# A nanobody against a DUF493 domain, one design at a time

The starting design is a 113-residue nanobody (VHH) that sits along a helix of a DUF493 domain-containing protein from a Bacteroidota bacterium, using all three CDRs and part of its framework. Every structure and outcome here is computed, so the verdicts describe predicted interface quality with no experiment behind them.

Target sequence: MTKNNGSNGKSNLFKKQGPSQPVDMQGQNLKFPVTFNLKAVMTGTRFDDDNKQDIVSVFMKLDIAYTYLDKKISKNGTYTSFTYKVTLGSKNQMYKMYEELRTIENLKFAL

Starting nanobody: EVQLVESGGGVVQPGGSLRLSCVASRIGYILDVIAWYRQTPGNQRDWLATINRSGKTVYADSVKGRFTVSRDNAKNTVYLQMNSLRPEDTALYYCRDTLKRYWGQGTLVTVSS

Structure prediction before any mutation:
């Protein structure tokens, strides 16, 4: 609820993309390397293997170590989330990961 | 718009080998992260393998040890070497630029005695 946006009037890349700064969920600066569970929430009727390979292709482009953990489907069936344990070595790699994930048209958000 | 073009499909006996190639239709388009898929009639398509620009690979369990993906960046070409082919490998084989979502028309591989 508290997206206090006094910082920039143009919060491009801020919504539905996960954090635009390398902070944890409590707002503290991340130390790299960091390992966490990335949840990519997908929409539409694409096959799971297509969705998973779109996500994995981002990791492969950027040399991100990853492990597939889980798939979950929302109550209505509207969304499917894929969870990957990822290890990021730098702030730059993290920003690039989220930038590339945003190119996936049916990805609603990743956190 | 770019299309990917697969070639090298054909008919082969069980136990045989084929090498498929994947190139881009547009001059100047550089293949990046490329995946191979296959599809049989009435079924969902199956992911087989992916290769990144530096040559790192990942494979589906169903084809590990039999299929090898490789690339020649000087020729801007990605290959799928298929060995020890079985009748259940009969399918239409596609390459895909997974980041830009370009597909090919596919090349048919038939494995029958």
């Amino acid at each position: 609820m508290t997206k206090n946006n006094g910082s920039n009037g143009k919060s491009n890349l801020f919504k539905k993309q996960g954090p635009s700064q390398p902070v944890d969920m409590q707002g503290q600066n991340l130390k790299f390397p960091v390992t966490f569970n990335l949840k990519a929430v997908m929409t539409g009727t694409r096959f799971d293997d297509d969705n998973k390979q779109d996500i994995v292709s981002v990791f492969m482009k950027l040399d991100i170590a990853y492990t597939y953990l889980d798939k979950k489907i929302s109550k209505n069936g509207t969304y499917t989330s894929f969870t990957y344990k990822v290890t990021l070595g730098s702030k730059n790699q993290m920003y690039k990961m989220y930038e590339e994930l945003r190119t996936i048209e049916n990805l609603k958000f990743a956190l | 718009e770019v299309q990917l073009v697969e070639s090298g499909g054909g008919v082969v006996q069980p136990g045989g080998s084929l090498r498929l190639s994947c190139v881009a239709s547009r001059i100047g388009y550089i293949l990046d992260v490329i995946a191979w898929y296959r599809q049989t009639p009435g079924n969902q398509r199956d992911w087989l393998a992916t290769i990144n620009r530096s040559g790192k690979t990942v494979y589906a369990d169903s084809v590990k040890g039999r299929f090898t993906v490789s690339r020649d960046n000087a020729k801007n070409t990605v290959y799928l070497q298929m060995n020890s082919l079985r009748p259940e490998d009969t399918a239409l084989y596609y390459c895909r630029d997974t980041l830009k979502r370009y597909w090919g028309q596919g090349t048919l591989v038939t494995v029958s005695s």

Numbering runs sequentially along each chain, without an antibody scheme. In the middle of the interface, the binder's Val33 and Leu99 rest against target Ser57 and Lys61, while CDR2 gathers around target Met60 and framework Trp47 meets target Gln53. Salt bridges surround this patch, including binder Asp32 to target Lys61, and binder Arg96 and Arg101 to target Asp54. Each design is built on the best one so far, the baseline, and compared with it.

## The CDRs along the target helix

The first design combines V58A in CDR2 with L99W in CDR3 and is predicted to be very harmful. In the baseline, binder Val58 lies against target Met60, and binder Leu99 fits against the target's Ser57, Val58 and Lys61. The variant cannot be placed reliably, so there are no new contacts to read. One hydrophobic side chain shrinks while another grows, and either could be responsible.

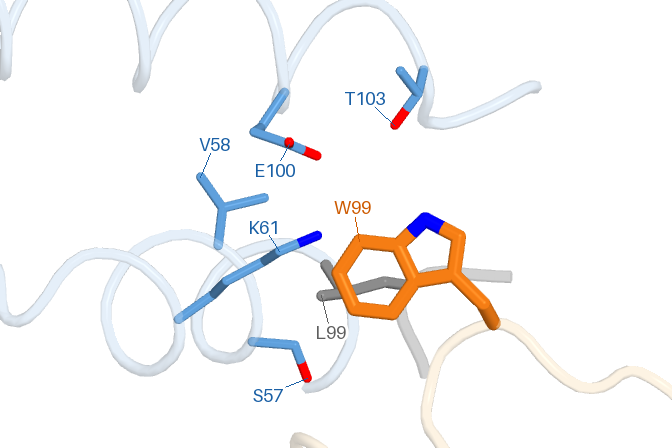
L99W beside target Ser57, Val58, Lys61 and Glu100, with the old side chain in gray, the new one in orange and target residues in blue. Dashes in these pictures mark polar contacts in a single prediction; some don't hold up in repeat predictions, and the text doesn't count them.

R101K, in CDR3, is predicted to be harmless but brings no gain, so arginine stays. Binder Arg101 forms a salt bridge with target Asp54 while sitting near the like charge of target Arg46. Lysine only grazes Asp54. Losing an attraction and a repulsion together may roughly cancel out.

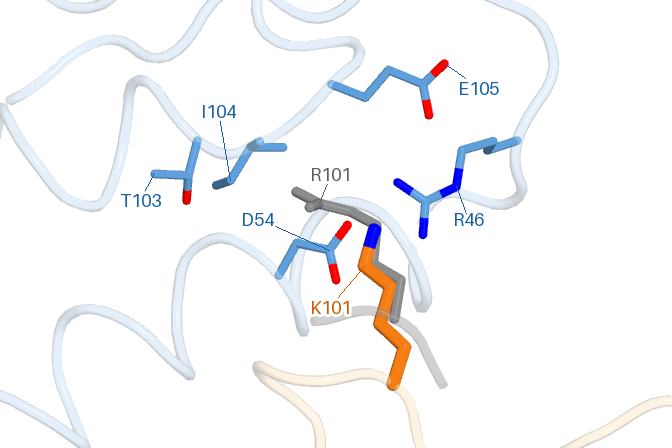
R101K with target Arg46, Asp54, Thr103, Ile104 and Glu105.

In CDR1, D32Y is computed to be strongly unfavorable. Tyrosine still lies against target Lys61, but it cannot replace the aspartate's salt bridge. This suggests that the negative charge matters more here than added contact surface.

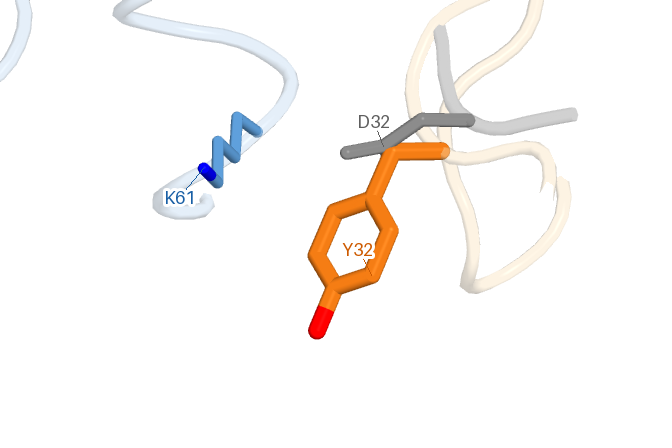
D32Y next to target Lys61.

Two CDR2 mutations, S54R and V58I, are together predicted to be helpful, and this design becomes the baseline. Binder Ser54 has no lasting partner, whereas arginine reaches the end of the target helix, hydrogen bonding to the Lys61 backbone and pairing with Asp63 in the loop beyond. Binder Ile58 keeps valine's contact with target Met60 and offers one more carbon.

The neighbors adjust too. Binder Lys56 gives up its own bridge to Asp63 and settles against Met60, binder Thr50 leaves Met60, and binder Arg101 is no longer near target Arg46. Since the mutations arrive together, neither can take the credit alone.

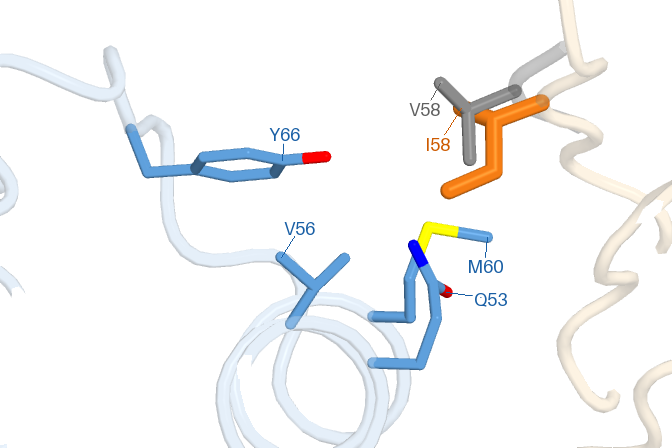
V58I among target Gln53, Val56, Met60 and Tyr66.

## CDR3 against Ser57 and Lys61

Pairing L99W with R101K is computed to be highly unfavorable. Tryptophan touches the same three target residues as leucine: Ser57, Val58 and Lys61. In this baseline, binder Arg101 hydrogen bonds to the backbone of target Thr103 and leans on Ile104, and lysine trades these for a salt bridge with target Glu105. The contacts alone do not explain so large a drop, though the bulky indole may fit the helix less well.

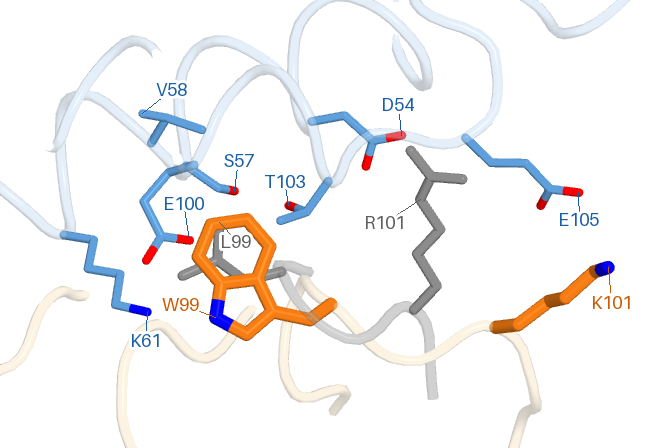
L99W and R101K with target Asp54, Ser57, Val58, Lys61, Thr103 and Glu105.

L99K on its own is predicted to be severely harmful. Leucine's snug contact with the helix gives way to a complex with no dependable arrangement. A plausible reason is that lysine brings a positive charge into a largely nonpolar contact, right beside the target's own Lys61.

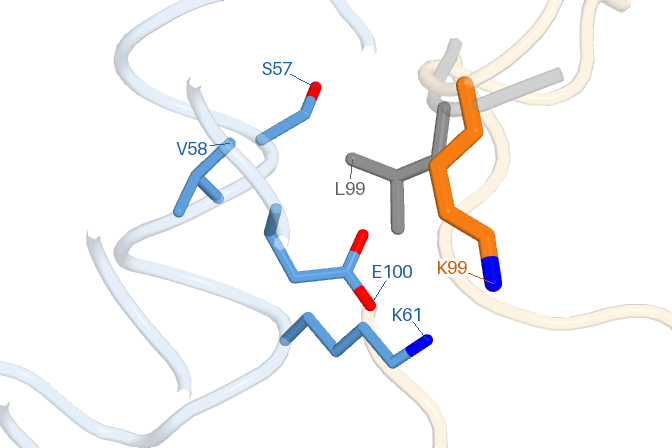
L99K laid onto the baseline pose, with target Ser57, Val58, Lys61 and Glu100.

## Around Met60, Lys61 and Asp63

Back in CDR2, R54H is computed to be neutral, and the baseline keeps arginine. Histidine only brushes target Asp63, without arginine's salt bridge or its hydrogen bond to the Lys61 backbone. Meanwhile binder Arg101 exchanges its bond to target Thr103 for a bridge to target Asp54. Either that compensates, or the binder's Arg54 contacts matter less than their appearance suggests.

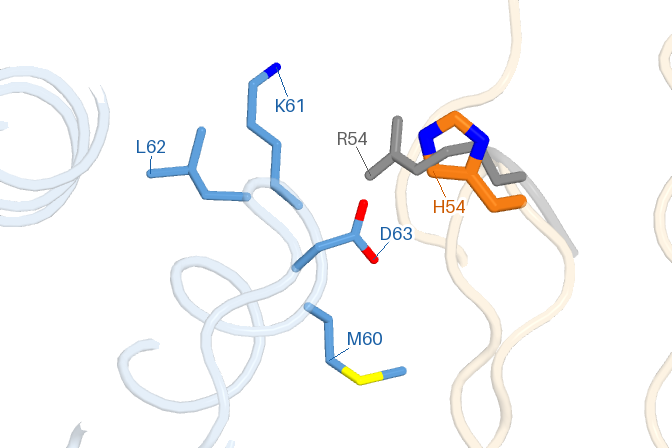
R54H near target Met60, Lys61, Leu62 and Asp63.

The CDR1 mutation V33H is predicted to be harmful. Binder Val33 nestles among target Ser57, Met60 and Lys61, but with histidine the nanobody sits differently and this residue meets target Asp49 and Gln53 instead. The larger, more polar ring probably does not suit the space that valine fills.

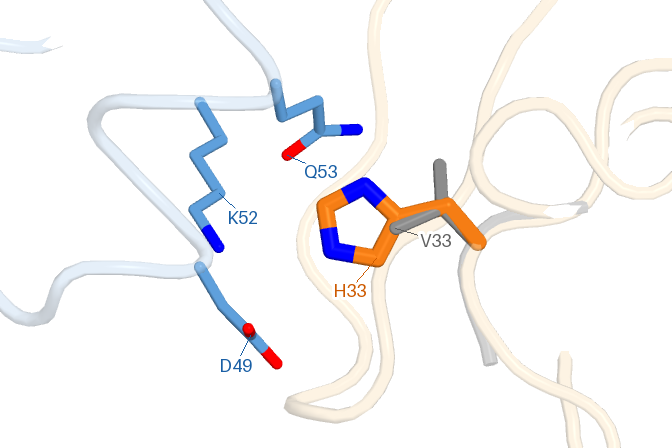
V33H with target Asp49, Lys52 and Gln53, the old binder laid onto the new pose.

A design carrying K56Y in CDR2 and L99D in CDR3 is computed to be very unfavorable. Tyrosine makes only glancing contact with target Met60, where lysine lies firmly against it. Aspartate forms a salt bridge with target Lys61, but loses leucine's contacts with target Ser57 and Val58 and approaches the negative charge of target Glu100.

Binder Asp32 also loses its bridge to Lys61, and the hydrogen bonds from binder Trp47 to target Gln53 and from binder Asn52 to target Asp63 disappear. The two mutations cannot be separated, but the new salt bridge appears merely to replace an existing one.

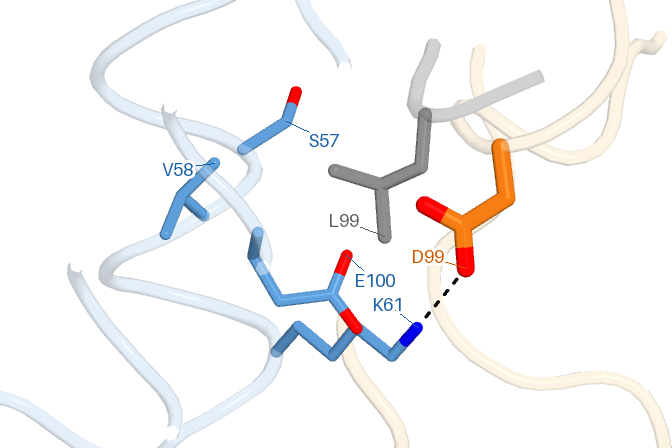
L99D beside target Ser57, Val58, Lys61 and Glu100.

With R54N, the prediction is a harmless change, and it is not adopted. Asparagine holds no consistent contact, so arginine's links to target Lys61 and Asp63 are gone. Binder Lys56 also leaves target Met60, and binder Arg101 loses its bond to target Thr103. Taken with histidine, this suggests that binder position 54 is tolerant. It hints that V58I contributes to the earlier gain, although no design tests that mutation alone.

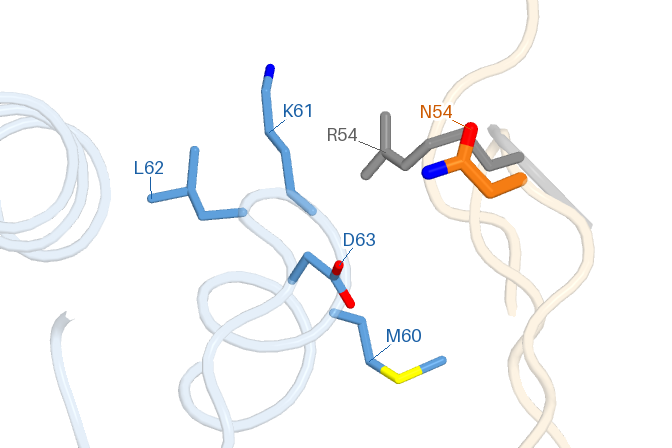
R54N near target Met60, Lys61, Leu62 and Asp63.

D32P in CDR1 together with T98D in CDR3 is predicted to be very harmful. The original residues make a salt bridge to target Lys61 and a hydrogen bond to target Ser57, respectively, and the variant has no trustworthy placement. Proline removes a charge and restricts the backbone, while aspartate adds a charge close to the helix. Either could upset the fit.

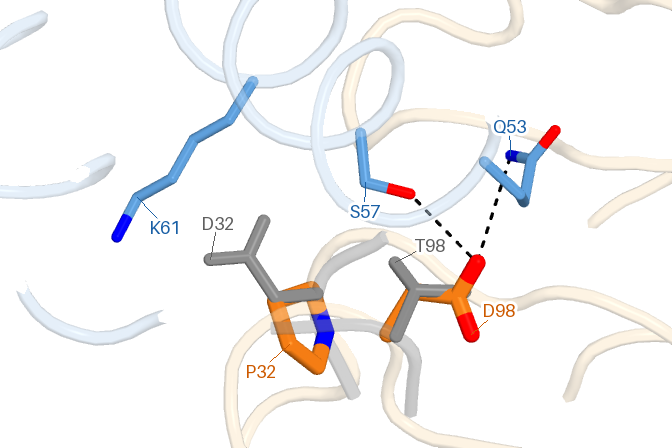
T98D and D32P with target Gln53, Ser57 and Lys61.

## The nonpolar side chains and their neighbors

I58F, a single mutation in CDR2, is computed to be strongly unfavorable. Phenylalanine still rests on target Met60, as isoleucine does, but binder Thr50 replaces Lys56 against that methionine, and binder Arg101 loses its bond to target Thr103. These shifts seem modest for the size of the effect. Since valine and isoleucine are both accommodated, the site may prefer a compact branched side chain to a flat ring.

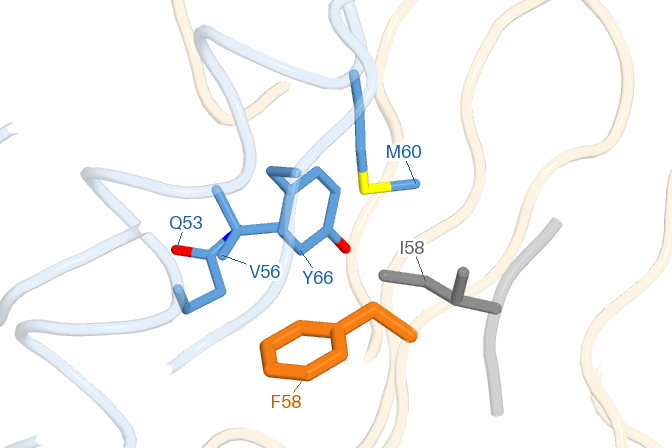
I58F among target Gln53, Val56, Met60 and Tyr66.

Combining I51M in CDR2 with R101M in CDR3 is predicted to be highly harmful. Binder residue 51 stays marginal, skimming target Gln53 instead of Met60. Methionine at binder position 101 loses arginine's contacts with target Thr103 and Ile104 and finds no replacement. Binder Val33 and Lys56 also come off Met60, and binder Asn52 loses its bond to target Asp63. Lysine's earlier tolerance at 101 would fit a need for positive charge, but I51M could also be at fault.

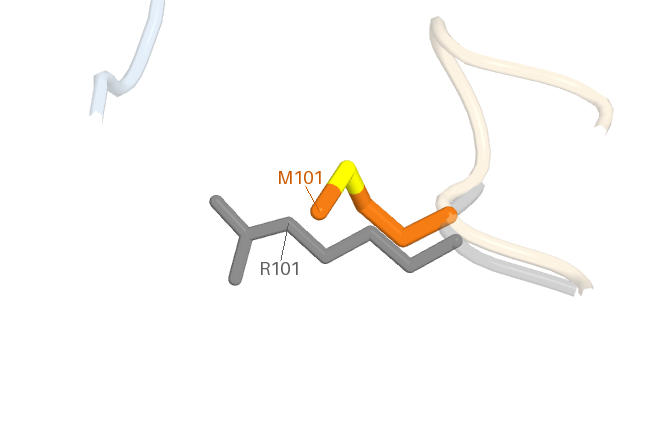
R101M with the old binder laid onto the new pose and no target residue near enough to draw.

Made alone, L99W is computed to be very unfavorable. Tryptophan keeps target Lys61 and reaches Glu100, but gives up leucine's contacts with target Ser57 and Val58. Binder Thr50 gains contact with target Met60 as Val33 loses it, and binder Asn52 no longer bonds to target Asp63. Tryptophan is thus damaging by itself, which could account for both earlier designs containing it. Being hydrophobic is apparently not enough here without a suitable size and shape.

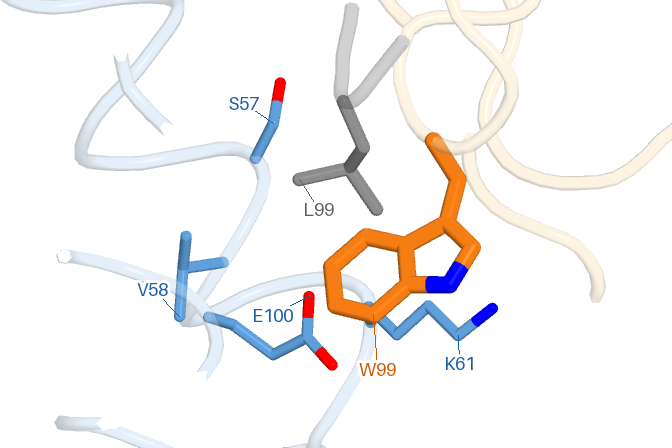
L99W beside target Ser57, Val58, Lys61 and Glu100.

I51L in CDR2 is predicted to be harmless, leaving the baseline as it is. Both isomers scarcely reach target Met60, and the one loss elsewhere is the bond from binder Arg101 to target Thr103. A conservative swap at such a peripheral position seems to matter little.

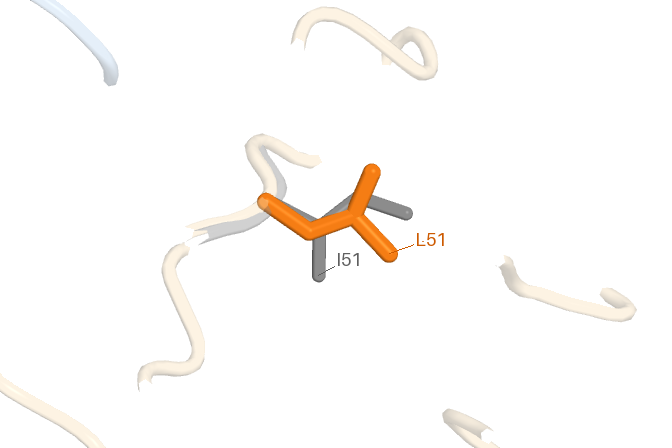
I51L, with no target residue close enough to be shown.

When V33I in CDR1 accompanies I51L, the result is computed to be severely unfavorable. Valine's contacts with target Ser57, Met60 and Lys61 have no readable counterpart, because the variant's placement is too uncertain. As I51L alone is neutral, suspicion falls on V33I, though a joint effect remains possible. Together with histidine's result, this suggests that binder position 33 has little room to spare.

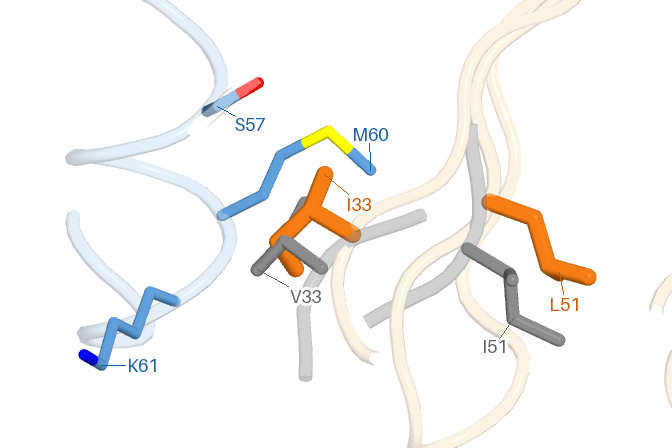
V33I and I51L with target Ser57, Met60 and Lys61.

## Polar contacts at Ser57 and Asp63

T98S in CDR3 is predicted to be helpful and is carried into the baseline. Threonine hydrogen bonds to target Ser57, whereas serine only lightly touches target Asp54 and Ser57. Binder Arg101 regains its salt bridge with target Asp54, while binder Thr50 loses a hydrogen bond to target Gln53. The local contacts do not explain the gain, but removing a methyl group may let CDR3 settle more comfortably.

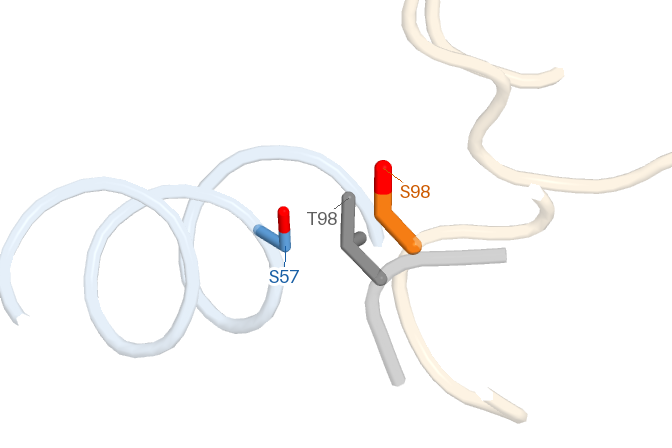
T98S next to target Ser57.

The adjacent CDR2 mutations I51T and N52S are computed to be unfavorable. Threonine, like isoleucine, hardly meets target Met60. Serine still lies against Met60 but lacks asparagine's hydrogen bonds to that residue's backbone and to target Asp63. Binder Val33 also loses Met60, while binder Thr50 recovers its bond to target Gln53. Serine may be too short to span both partners, although a polar residue at 51 could also disturb the loop.

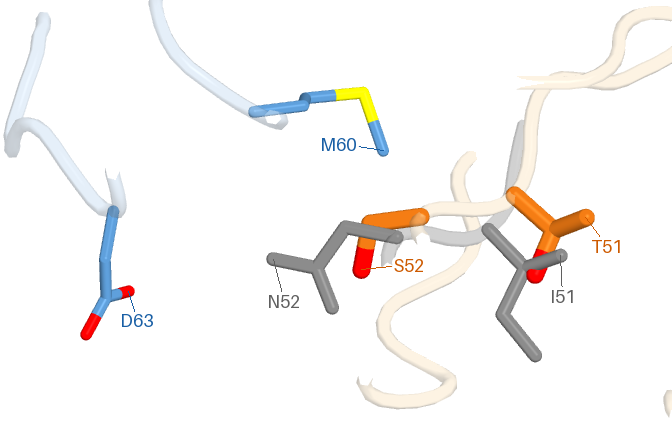
N52S and I51T with target Met60 and Asp63.

## The whole interface

The best design overall carries S54R, V58I and T98S. It is computed to be favorable relative to the start, with moderate confidence in the predicted interface.

Final nanobody: EVQLVESGGGVVQPGGSLRLSCVASRIGYILDVIAWYRQTPGNQRDWLATINRRGKTIYADSVKGRFTVSRDNAKNTVYLQMNSLRPEDTALYYCRDSLKRYWGQGTLVTVSS

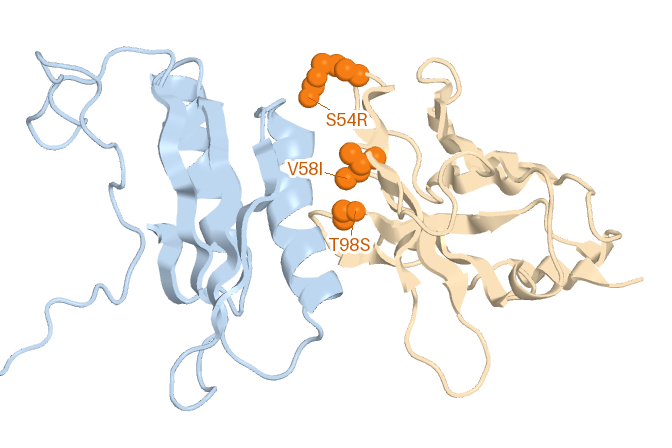
The final complex, with the target in pale blue, the binder in pale orange and the side chains that differ from the start as orange spheres.

The predictions favor a binder that covers the target helix from Ser57 to Lys61 with compact aliphatic side chains: valine at binder position 33, leucine at 99, and isoleucine at 58 against target Met60. Around that patch, they favor a negative charge at binder position 32 facing target Lys61, a small serine at 98 and, less certainly, asparagine at 52 to link the Met60 backbone with target Asp63.

At the edges, the best design has arginine at binder positions 54 and 101, though 54 also accepts histidine or asparagine, and 101 accepts lysine in the starting design. Binder Trp47 and Arg96 meet target Gln53 and Asp54, but their importance is untested.

The predictions argue against aromatic rings at binder positions 32, 33, 58 and 99, against a charge at 99, and probably against even one extra carbon at 33. On this target, preserving the close fit on the helix is expected to matter more than adding salt bridges around it.